# Antibody variants against nitrogen regulatory protein P-II

A lysine flanked by acidic side chains stands out on one helix of the target, the bacterial nitrogen regulatory protein P-II. The binder is an antibody Fv modelled against this helix and its surroundings. All structures and binding outcomes here are computed, and none has been measured.

Target sequence: MKKLEIVIQPEKLEDLKGILDDCQANGLMITNIMGYGNQKGHKKIYRGAEYSVNLLPKVKVETIVEPDTAEKIIKRVVDEIQTGTYGDGKIFVYEVQDAVRIRTGERGSNAL

Starting design: VH: QVQLVQSGAEVKKPGSSVKVSCKASGYTSTINDDSWVRQAPGQGLEYLGYIFAFLDVENYNEKFKGRVTITADKSTSTAYMELSSLRSEDTAVYYCARDDINLEIFKIDYVWGQGTMVTVSS VL: DVVMTQSPLSLPVTLGQPASISCRSSQSLVTSNGNNYLNWFQQRPGQSPRRLIYKASNRDSGVPDRFSGSGSGTDFTLKISRVEAEDVGVYYCMQDLEFLDTFGQGTKLEIK

Here is the predicted structure of the unmutated complex.
């Protein structure tokens, strides 16, 4: 099993949800976060001076899926979500050793 | 620019196996499919399967049911296709293809190898 | 399996004239985000295939702008605005939305 942790710009969330629905991902955890990026933030002008904005709002979406579902999601996200700018988002991929459904004690893929 | 170089032509007897290699050179990423497609003489393209080595996911055309095995060696950027229990109808040019993503410019390249002729004759 | 059907299968064209190739799929190739997973490949005599168009309408790198793709869902078209001698070969559509990836039969383009 794989855990996908997908960090994107907030305006891409609806597109990401469409991809995850198409790929039949079971269960999503969505968290609003702030991303820190030295010299990679937006530039702002305040009182005629230019400043770097180093904290940017992001959305983190987590899902646990089988490897072939993870493949579909990664390909779709890379192909459809990213456009135009560097640092549009990241996908972190984790190996999930086991899962346990609390109500039944089911293990692994049966607990998803 | 990614280039795919395949192993040389092979002549095989029925019942034997063939293993074709496909080495990527140039700028490459780790997020790619290594796909295999064949073309019998005078015929169209037939998809055999792929490996997505990043997650160790592989899928095969059921027509070949256990006769085809696709593997990848990430350390050498080389994919392999092995076809066993060869028959005369397996005579074809075998192509590798790579859907290679350049993350620096977010461009998706689709590149084919030069093809490997496999001839199965008695 | 998704069946891809091309027409015509043989296409003699006068040099400098337009050409049009149709491809139909047995299933819709459009995702919930509006992307069509339909590709066009060109195979010149004695050469490996080369991708011309991806996601129905996007030209691949280095493909001349006389090539254009259109269509959505189940019906797709490849157009060549002015055929050149180097365009001789076989053209294939391919879907990659649903595994097994499948090709059309091919359309052989010839100069009259």
């Amino acid at each position: 099993m794989k855990k996908l942790e997908i960090v994107i710009q907030p305006e891409k969330l609806e597109d990401l949800k469409g991809i995850l629905d198409d790929c039949q991902a079971n269960g999503l955890m969505i968290t609003n976060i702030m991303g820190y990026g030295n010299q990679k933030g937006h530039k702002k002008i305040y009182r005629g001076a230019e400043y770097s904005v180093n904290l940017l709002p992001k959305v983190k979406v987590e899902t646990i899926v089988e490897p072939d579902t993870a493949e579909k999601i990664i390909k779709r996200v890379v192909d459809e979500i990213q456009t135009g700018t560097y640092g549009d988002g990241k996908i972190f991929v984790y190996e999930v050793q086991d899962a346990v459904r609390i109500r039944t004690g089911e293990r692994g893929s049966n607990a998803l | 620019q990614v280039q795919l170089v395949q192993s040389g032509a092979e002549v095989k007897k029925p019942g034997s196996s063939v293993k074709v290699s496909c080495k990527a050179s140039g700028y490459t990423s780790t997020i790619n499919d290594d796909s295999w497609v064949r073309q019998a003489p005078g015929q169209g393209l037939e998809y055999l399967g792929y490996i997505f080595a990043f997650l160790d996911v592989e899928n095969y055309n059921e027509k070949f049911k256990g006769r085809v095995t696709i593997t990848a060696d990430k350390s050498t950027s080389t994919a392999y296709m092995e076809l066993s229990s060869l028959r005369s109808e397996d005579t074809a040019v075998y192509y590798c293809a790579r859907d290679d993503i350049n993350l620096e410019i977010f461009k998706i390249d689709y590149v084919w190898g030069q093809g490997t002729m496999v001839t199965v004759s008695s | 399996d998704v069946v891809m059907t091309q027409s015509p299968l043989s296409l003699p064209v006068t040099l400098g004239q337009p050409a049009s190739i149709s491809c139909r799929s047995s299933q819709s190739l459009v995702t919930s985000n509006g992307n069509n997973y339909l590709n066009w490949f060109q195979q010149r005599p004695g050469q490996s295939p080369r991708r011309l168009i991806y996601k129905a309408s996007n030209r691949d790198s280095g493909v001349p702008d006389r090539f254009s793709g259109s269509g959505s869902g189940t019906d797709f078209t490849l157009k060549i605005s002015r055929v050149e001698a180097e365009d001789v070969g076989v053209y294939y559509c391919m879907q990659d939305l649903e595994f097994l990836d499948t090709f059309g039969q091919g359309t052989k383009l010839e100069i009259k």

Binder residues carry H: for the heavy chain or L: for the light chain, and target residues have no prefix. Numbering is sequential along each chain and follows no antibody scheme. Each step modifies the best design so far, and only improvements are carried forward.

## Step 1: H:p.Asp33Asn + H:p.Leu55Lys + H:p.Val57Ile

This variant is expected to show weaker binding than the starting design. Originally, H:Asp33 in CDR-H1 forms a salt bridge with Lys75 while lying near the like-charged Glu71. In CDR-H2, H:Leu55 rests against Lys2, Ala70, Glu71 and Ile74, and H:Val57 against Pro67, Asp68 and Glu71. The variant cannot be placed reliably on the target. Removing the salt bridge or putting a charge in place of the leucine could hurt, but these effects cannot be separated.

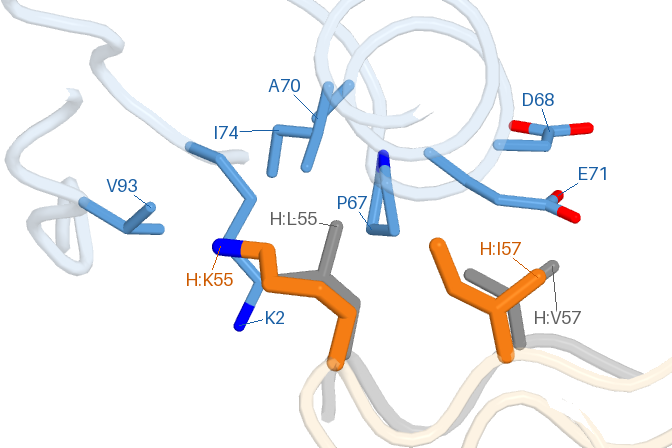
H:p.Leu55Lys + H:p.Val57Ile overlaid on the earlier pose, with old side chains gray, new ones orange, and target residues including Lys2, Pro67, Glu71 and Ile74 blue. Dashes in these pictures mark polar contacts in a single prediction; the description keeps to bonds found in a majority of the models.

## Step 2: H:p.Phe54Leu

With H:p.Phe54Leu in place, the modelled binder appears to underperform the starting design. The CDR-H2 phenylalanine lies against Ile74 and Val93, a hydrophobic patch spanning a helix and a strand. Leucine's contacts are uncertain because the variant has no dependable pose, but it may be too small to cover this patch.

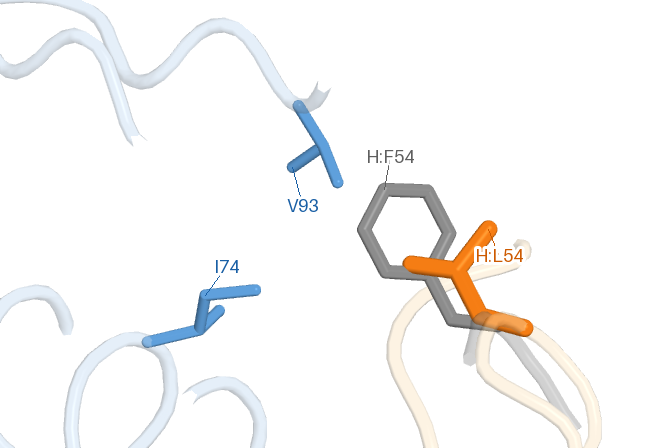
H:p.Phe54Leu with target residues Ile74 and Val93.

## Step 3: H:p.Phe106Asn

By prediction, this variant probably binds about as well as the starting design. In CDR-H3, phenylalanine touches Gln82, whereas asparagine touches nearby Gly84. L:Asn33 also loses its hydrogen bond to the Asp15 backbone. In this arrangement, the ring seems to contribute little.

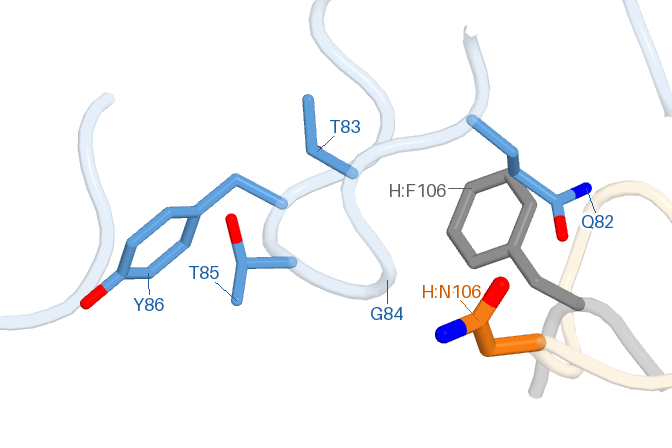
H:p.Phe106Asn with target residues Gln82 through Tyr86.

## Step 4: H:p.Ile105Pro

Predicted affinity for H:p.Ile105Pro is compromised relative to the starting design. This CDR-H3 isoleucine has no persistent target contact, and the variant's placement is uncertain, so contacts do not explain the result. Proline restricts the backbone and removes an amide hydrogen, which might distort the loop.

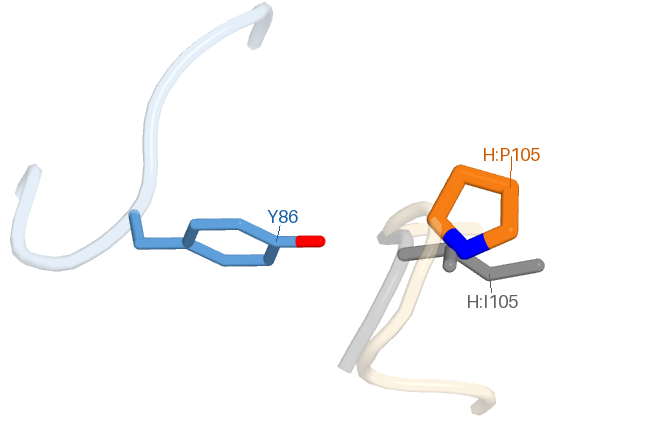
H:p.Ile105Pro overlaid on the earlier pose, with target residue Tyr86.

## Step 5: L:p.Asn35Pro

This variant's affinity is estimated to be close to that of the starting design. L:Asn35 in CDR-L1 both touches Glu80 and hydrogen-bonds to it. Proline keeps only the packing, and H:Val57 loses contact with Glu71. The hydrogen bond seems dispensable.

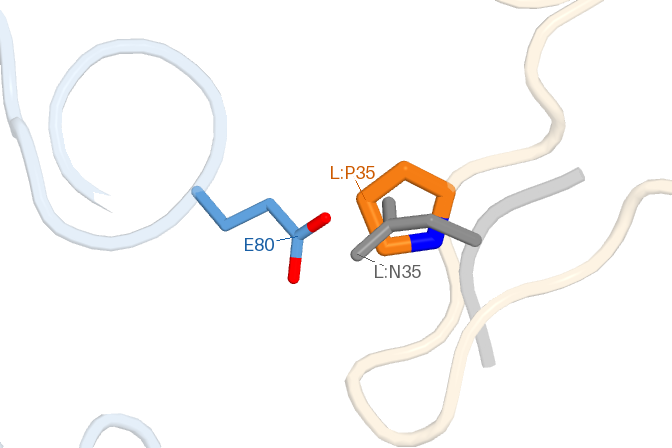
L:p.Asn35Pro with target residue Glu80.

## Step 6: H:p.Ile108Arg

The H:p.Ile108Arg variant is expected to show far stronger binding than the starting design, and it becomes the best design so far. The CDR-H3 isoleucine merely leans on Asp79. Arginine forms a salt bridge with that residue and lies along Lys75, Val78 and Asp79. Pairing with the acid plausibly outweighs any repulsion from nearby Lys75.

Changes elsewhere may also contribute: H:Ile101 now reaches Lys75, H:Ile105 reaches Tyr86, and H:Phe106 reaches Val77. Meanwhile, H:Phe52 leaves Lys75, and hydrogen bonds from L:Ser32 to the Gly18 backbone and from L:Tyr37 to Asp79 disappear.

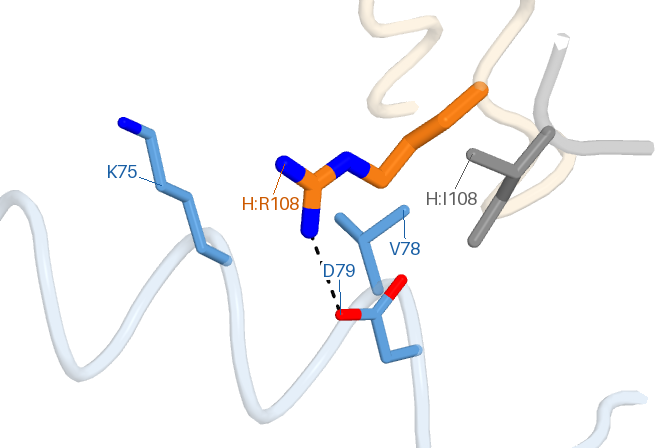
H:p.Ile108Arg with target residues Lys75, Val78 and Asp79.

## Step 7: H:p.Phe106Trp

With H:p.Phe106Trp in place, the binder appears to match the best design so far in predicted affinity. The phenylalanine now occupies a pocket formed by Val77, Val78, Ile81, Thr83, Gly89, Lys90 and Ile91, a different setting from that in step 3. Tryptophan retains most of this packing and hydrogen-bonds to the backbones of Val77 and Ile81. The pocket seems to accept the larger ring without rewarding it.

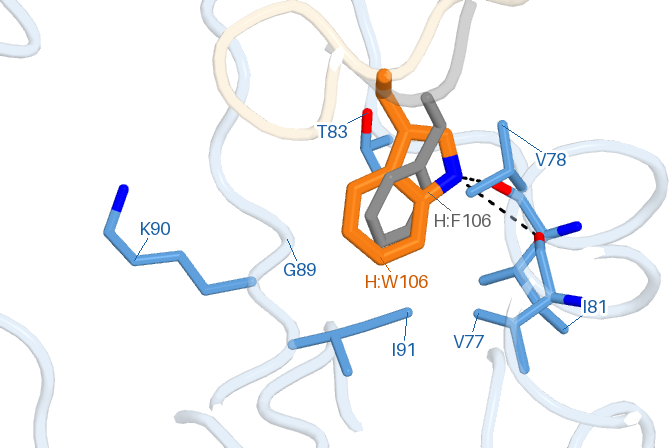
H:p.Phe106Trp with target residues including Val77, Val78, Ile81 and Ile91.

## Step 8: H:p.Leu55Asp

As modelled, this variant probably binds far worse than the best design so far. Leucine contacts Lys2, Ala70 and Glu71, but aspartate keeps only Lys2. H:Ile101 also loses Lys75, and H:Phe106 loses Val77 and Val78. Renewed contacts of H:Phe52 with Lys75, H:Phe54 with Ile74 and L:Tyr37 with Asp79 do not compensate.

Lost nonpolar packing is a likely cause, and it would also fit the lysine in step 1. Repulsion from Glu71 may add to aspartate's penalty.

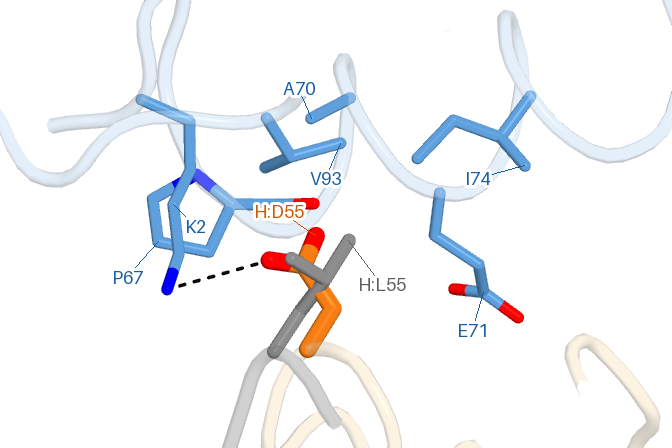
H:p.Leu55Asp with target residues including Lys2, Ala70 and Glu71.

## Step 9: H:p.Tyr110Leu

Predicted affinity for H:p.Tyr110Leu is improved over the best design so far, and the replacement is kept. Neither side chain at this CDR-H3 position consistently touches the target. However, H:Leu103 gains a backbone-to-backbone hydrogen bond with the strand residue Ile91, while L:Asn33 loses its bond to Glu80. The benefit is presumably indirect, perhaps through the way the loop settles against the strand.

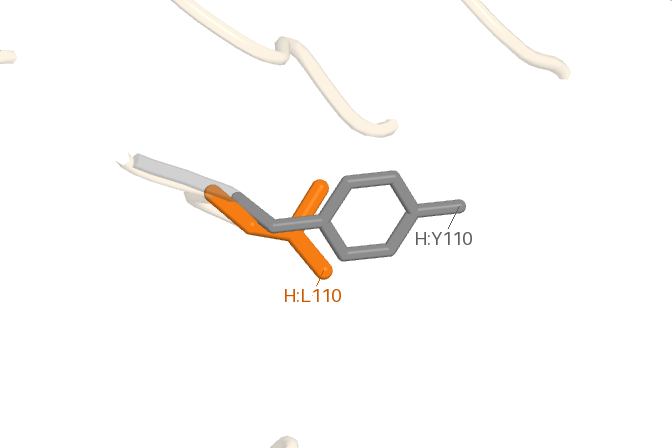
H:p.Tyr110Leu, with no target residue near enough to draw.

## Step 10: H:p.Asp56Gly

This variant's affinity is estimated to be near that of the best design so far. Neither residue at this CDR-H2 position makes a lasting target contact, which may explain the tolerance. A new hydrogen bond from the H:Ile105 backbone to Thr83 brings no evident gain.

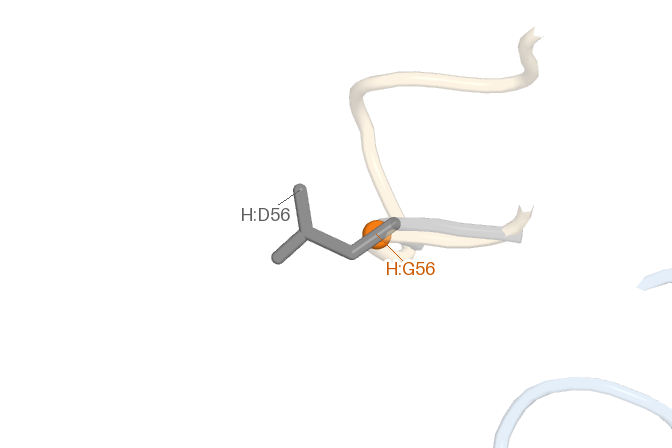
H:p.Asp56Gly, with no target residue within drawing range.

## Step 11: H:p.Ile31Val + H:p.Asp34Asn + H:p.Tyr50Asn

This variant is expected to show stronger binding than the best design so far, and all three replacements are carried forward. The two CDR-H1 positions, H:31 and H:34, lack stable target contacts before and after. In CDR-H2, H:Asn50 preserves the tyrosine's hydrogen bond to Glu71 without its packing.

H:Asn59 now also bonds to Glu71, H:Phe52 meets Ile74, and the H:Ile105 backbone bonds to Thr83. Packing is lost between H:Ile101 and Lys75 and between H:Arg108 and Asp79. A smaller donor may leave more room around Glu71, but no single replacement can be credited.

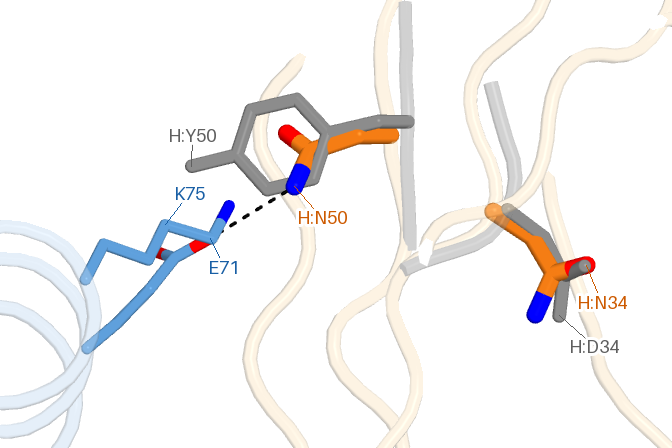
H:p.Asp34Asn + H:p.Tyr50Asn with target residues Glu71 and Lys75.

## Step 12: H:p.Asn50Tyr + H:p.Val57Leu + H:p.Arg108Ile

With these replacements in place, the modelled binder appears to underperform the best design so far. H:Tyr50 only grazes Glu71, which loses its hydrogen bonds from both H:50 and H:Asn59. H:Leu57 keeps the valine's contacts with Pro67 and Asp68 and adds Glu71. H:Ile108 still touches Lys75 and Val78 but cannot form the Asp79 salt bridge.

Elsewhere, H:Leu55 takes over from H:Phe52 against Ile74, and H:Asp56 pairs with Lys2 while approaching the like-charged Glu95. Step 6 suggests that losing arginine contributes, although its share is not isolated here.

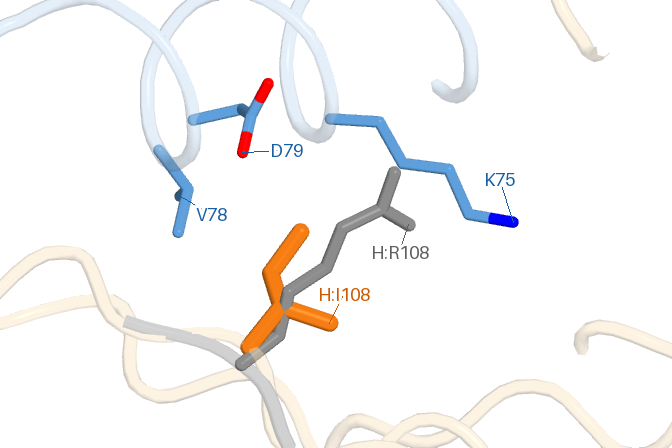
H:p.Arg108Ile with target residues Lys75, Val78 and Asp79.

## Step 13: H:p.Arg108Lys

By prediction, this variant probably binds about as well as the best design so far. Lysine preserves the Asp79 salt bridge and the Val78 packing. It gives up contact with Lys75, which H:Phe52 picks up. Set beside the isoleucine variants, this suggests that positive charge matters more than arginine's particular shape.

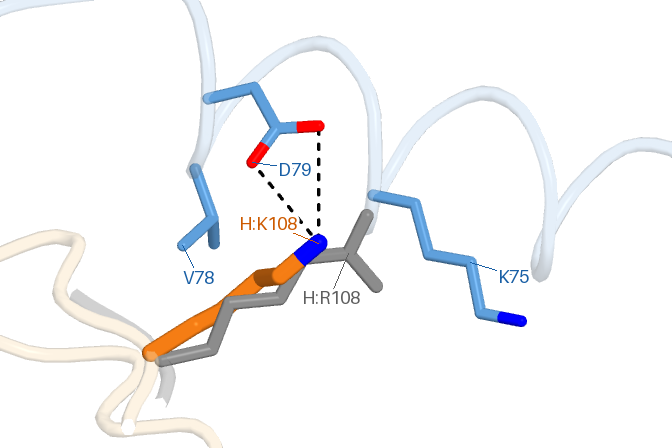
H:p.Arg108Lys with target residues Lys75, Val78 and Asp79.

## Step 14: L:p.Asn35Phe

Predicted affinity for L:p.Asn35Phe is essentially unaltered from the best design so far. Like proline, phenylalanine touches Glu80 without the asparagine's hydrogen bond. L:Thr31 now contacts and bonds to Glu80, possibly compensating. L:Asn33 gains packing against Asp15, and L:Lys55 loses its bond to the Asp79 backbone.

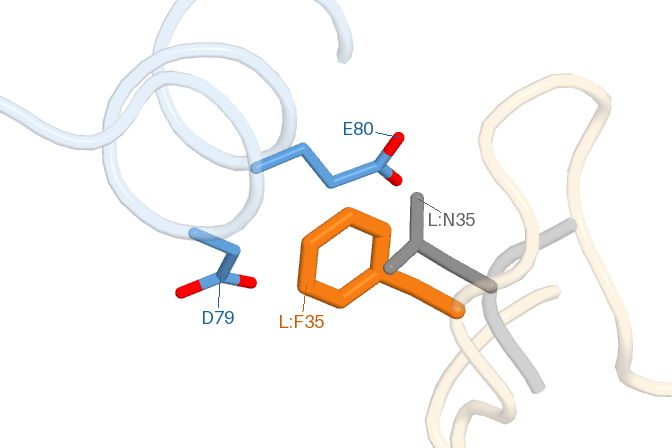
L:p.Asn35Phe with target residues Asp79 and Glu80.

## Step 15: L:p.Lys55Phe

This variant's affinity is estimated to be close to that of the best design so far. The CDR-L2 lysine hydrogen-bonds to the Asp79 backbone, whereas phenylalanine rests against Asp79 and Glu80. The added packing may offset the lost bond.

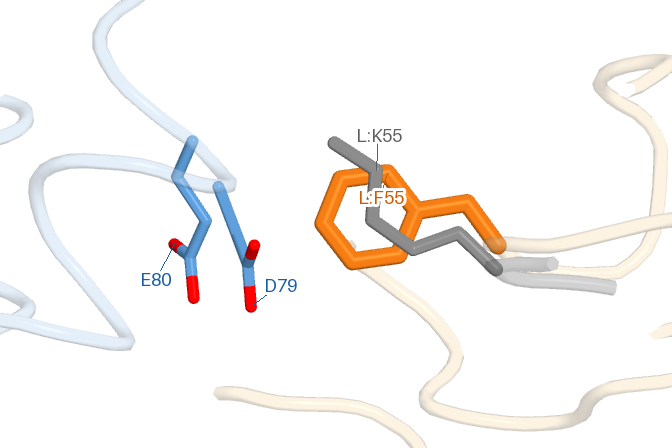
L:p.Lys55Phe with target residues Asp79 and Glu80.

## The overall best design

The step 11 variant ranks best, with a confidently modelled interface and far stronger predicted binding than the start. It carries H:p.Ile31Val + H:p.Asp34Asn + H:p.Tyr50Asn + H:p.Ile108Arg + H:p.Tyr110Leu.

Final sequence: VH: QVQLVQSGAEVKKPGSSVKVSCKASGYTSTVNDNSWVRQAPGQGLEYLGNIFAFLDVENYNEKFKGRVTITADKSTSTAYMELSSLRSEDTAVYYCARDDINLEIFKRDLVWGQGTMVTVSS VL: DVVMTQSPLSLPVTLGQPASISCRSSQSLVTSNGNNYLNWFQQRPGQSPRRLIYKASNRDSGVPDRFSGSGSGTDFTLKISRVEAEDVGVYYCMQDLEFLDTFGQGTKLEIK

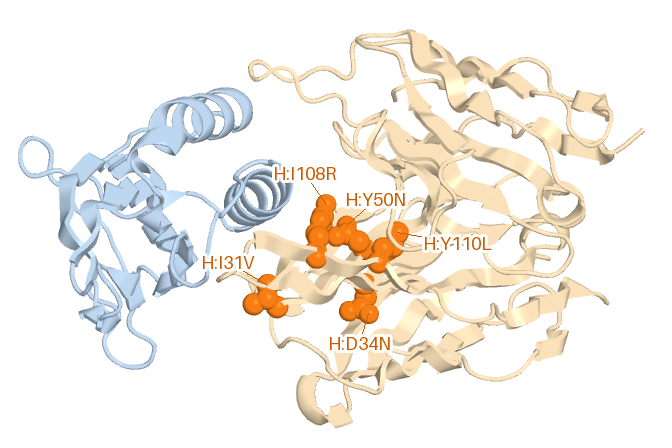
The whole final complex, with the target pale blue, the binder pale orange, and side chains that differ from the start as orange spheres.

## What this target wants from a binder

Along the charged helix, the predictions favor complementary partners, most clearly arginine or lysine at H:108 for Asp79. The best design also pairs H:Asp33 with Lys75, and H:Asn50 and H:Asn59 with Glu71, though none of these is tested alone.

Around these polar contacts, the predictions favor nonpolar packing: phenylalanine at H:54 by Val93, leucine at H:55 by Ala70, and either phenylalanine or tryptophan at H:106 in the pocket by Val77 and Ile91. Leucine is preferred to tyrosine at H:110, possibly because it helps CDR-H3 meet the target's strand. Positions H:56, L:35 and L:55 tolerate the replacements tried.

The predictions argue against a charge at H:55 (especially aspartate), leucine in place of the H:54 ring, proline at H:105, and loss of the positive charge facing Asp79.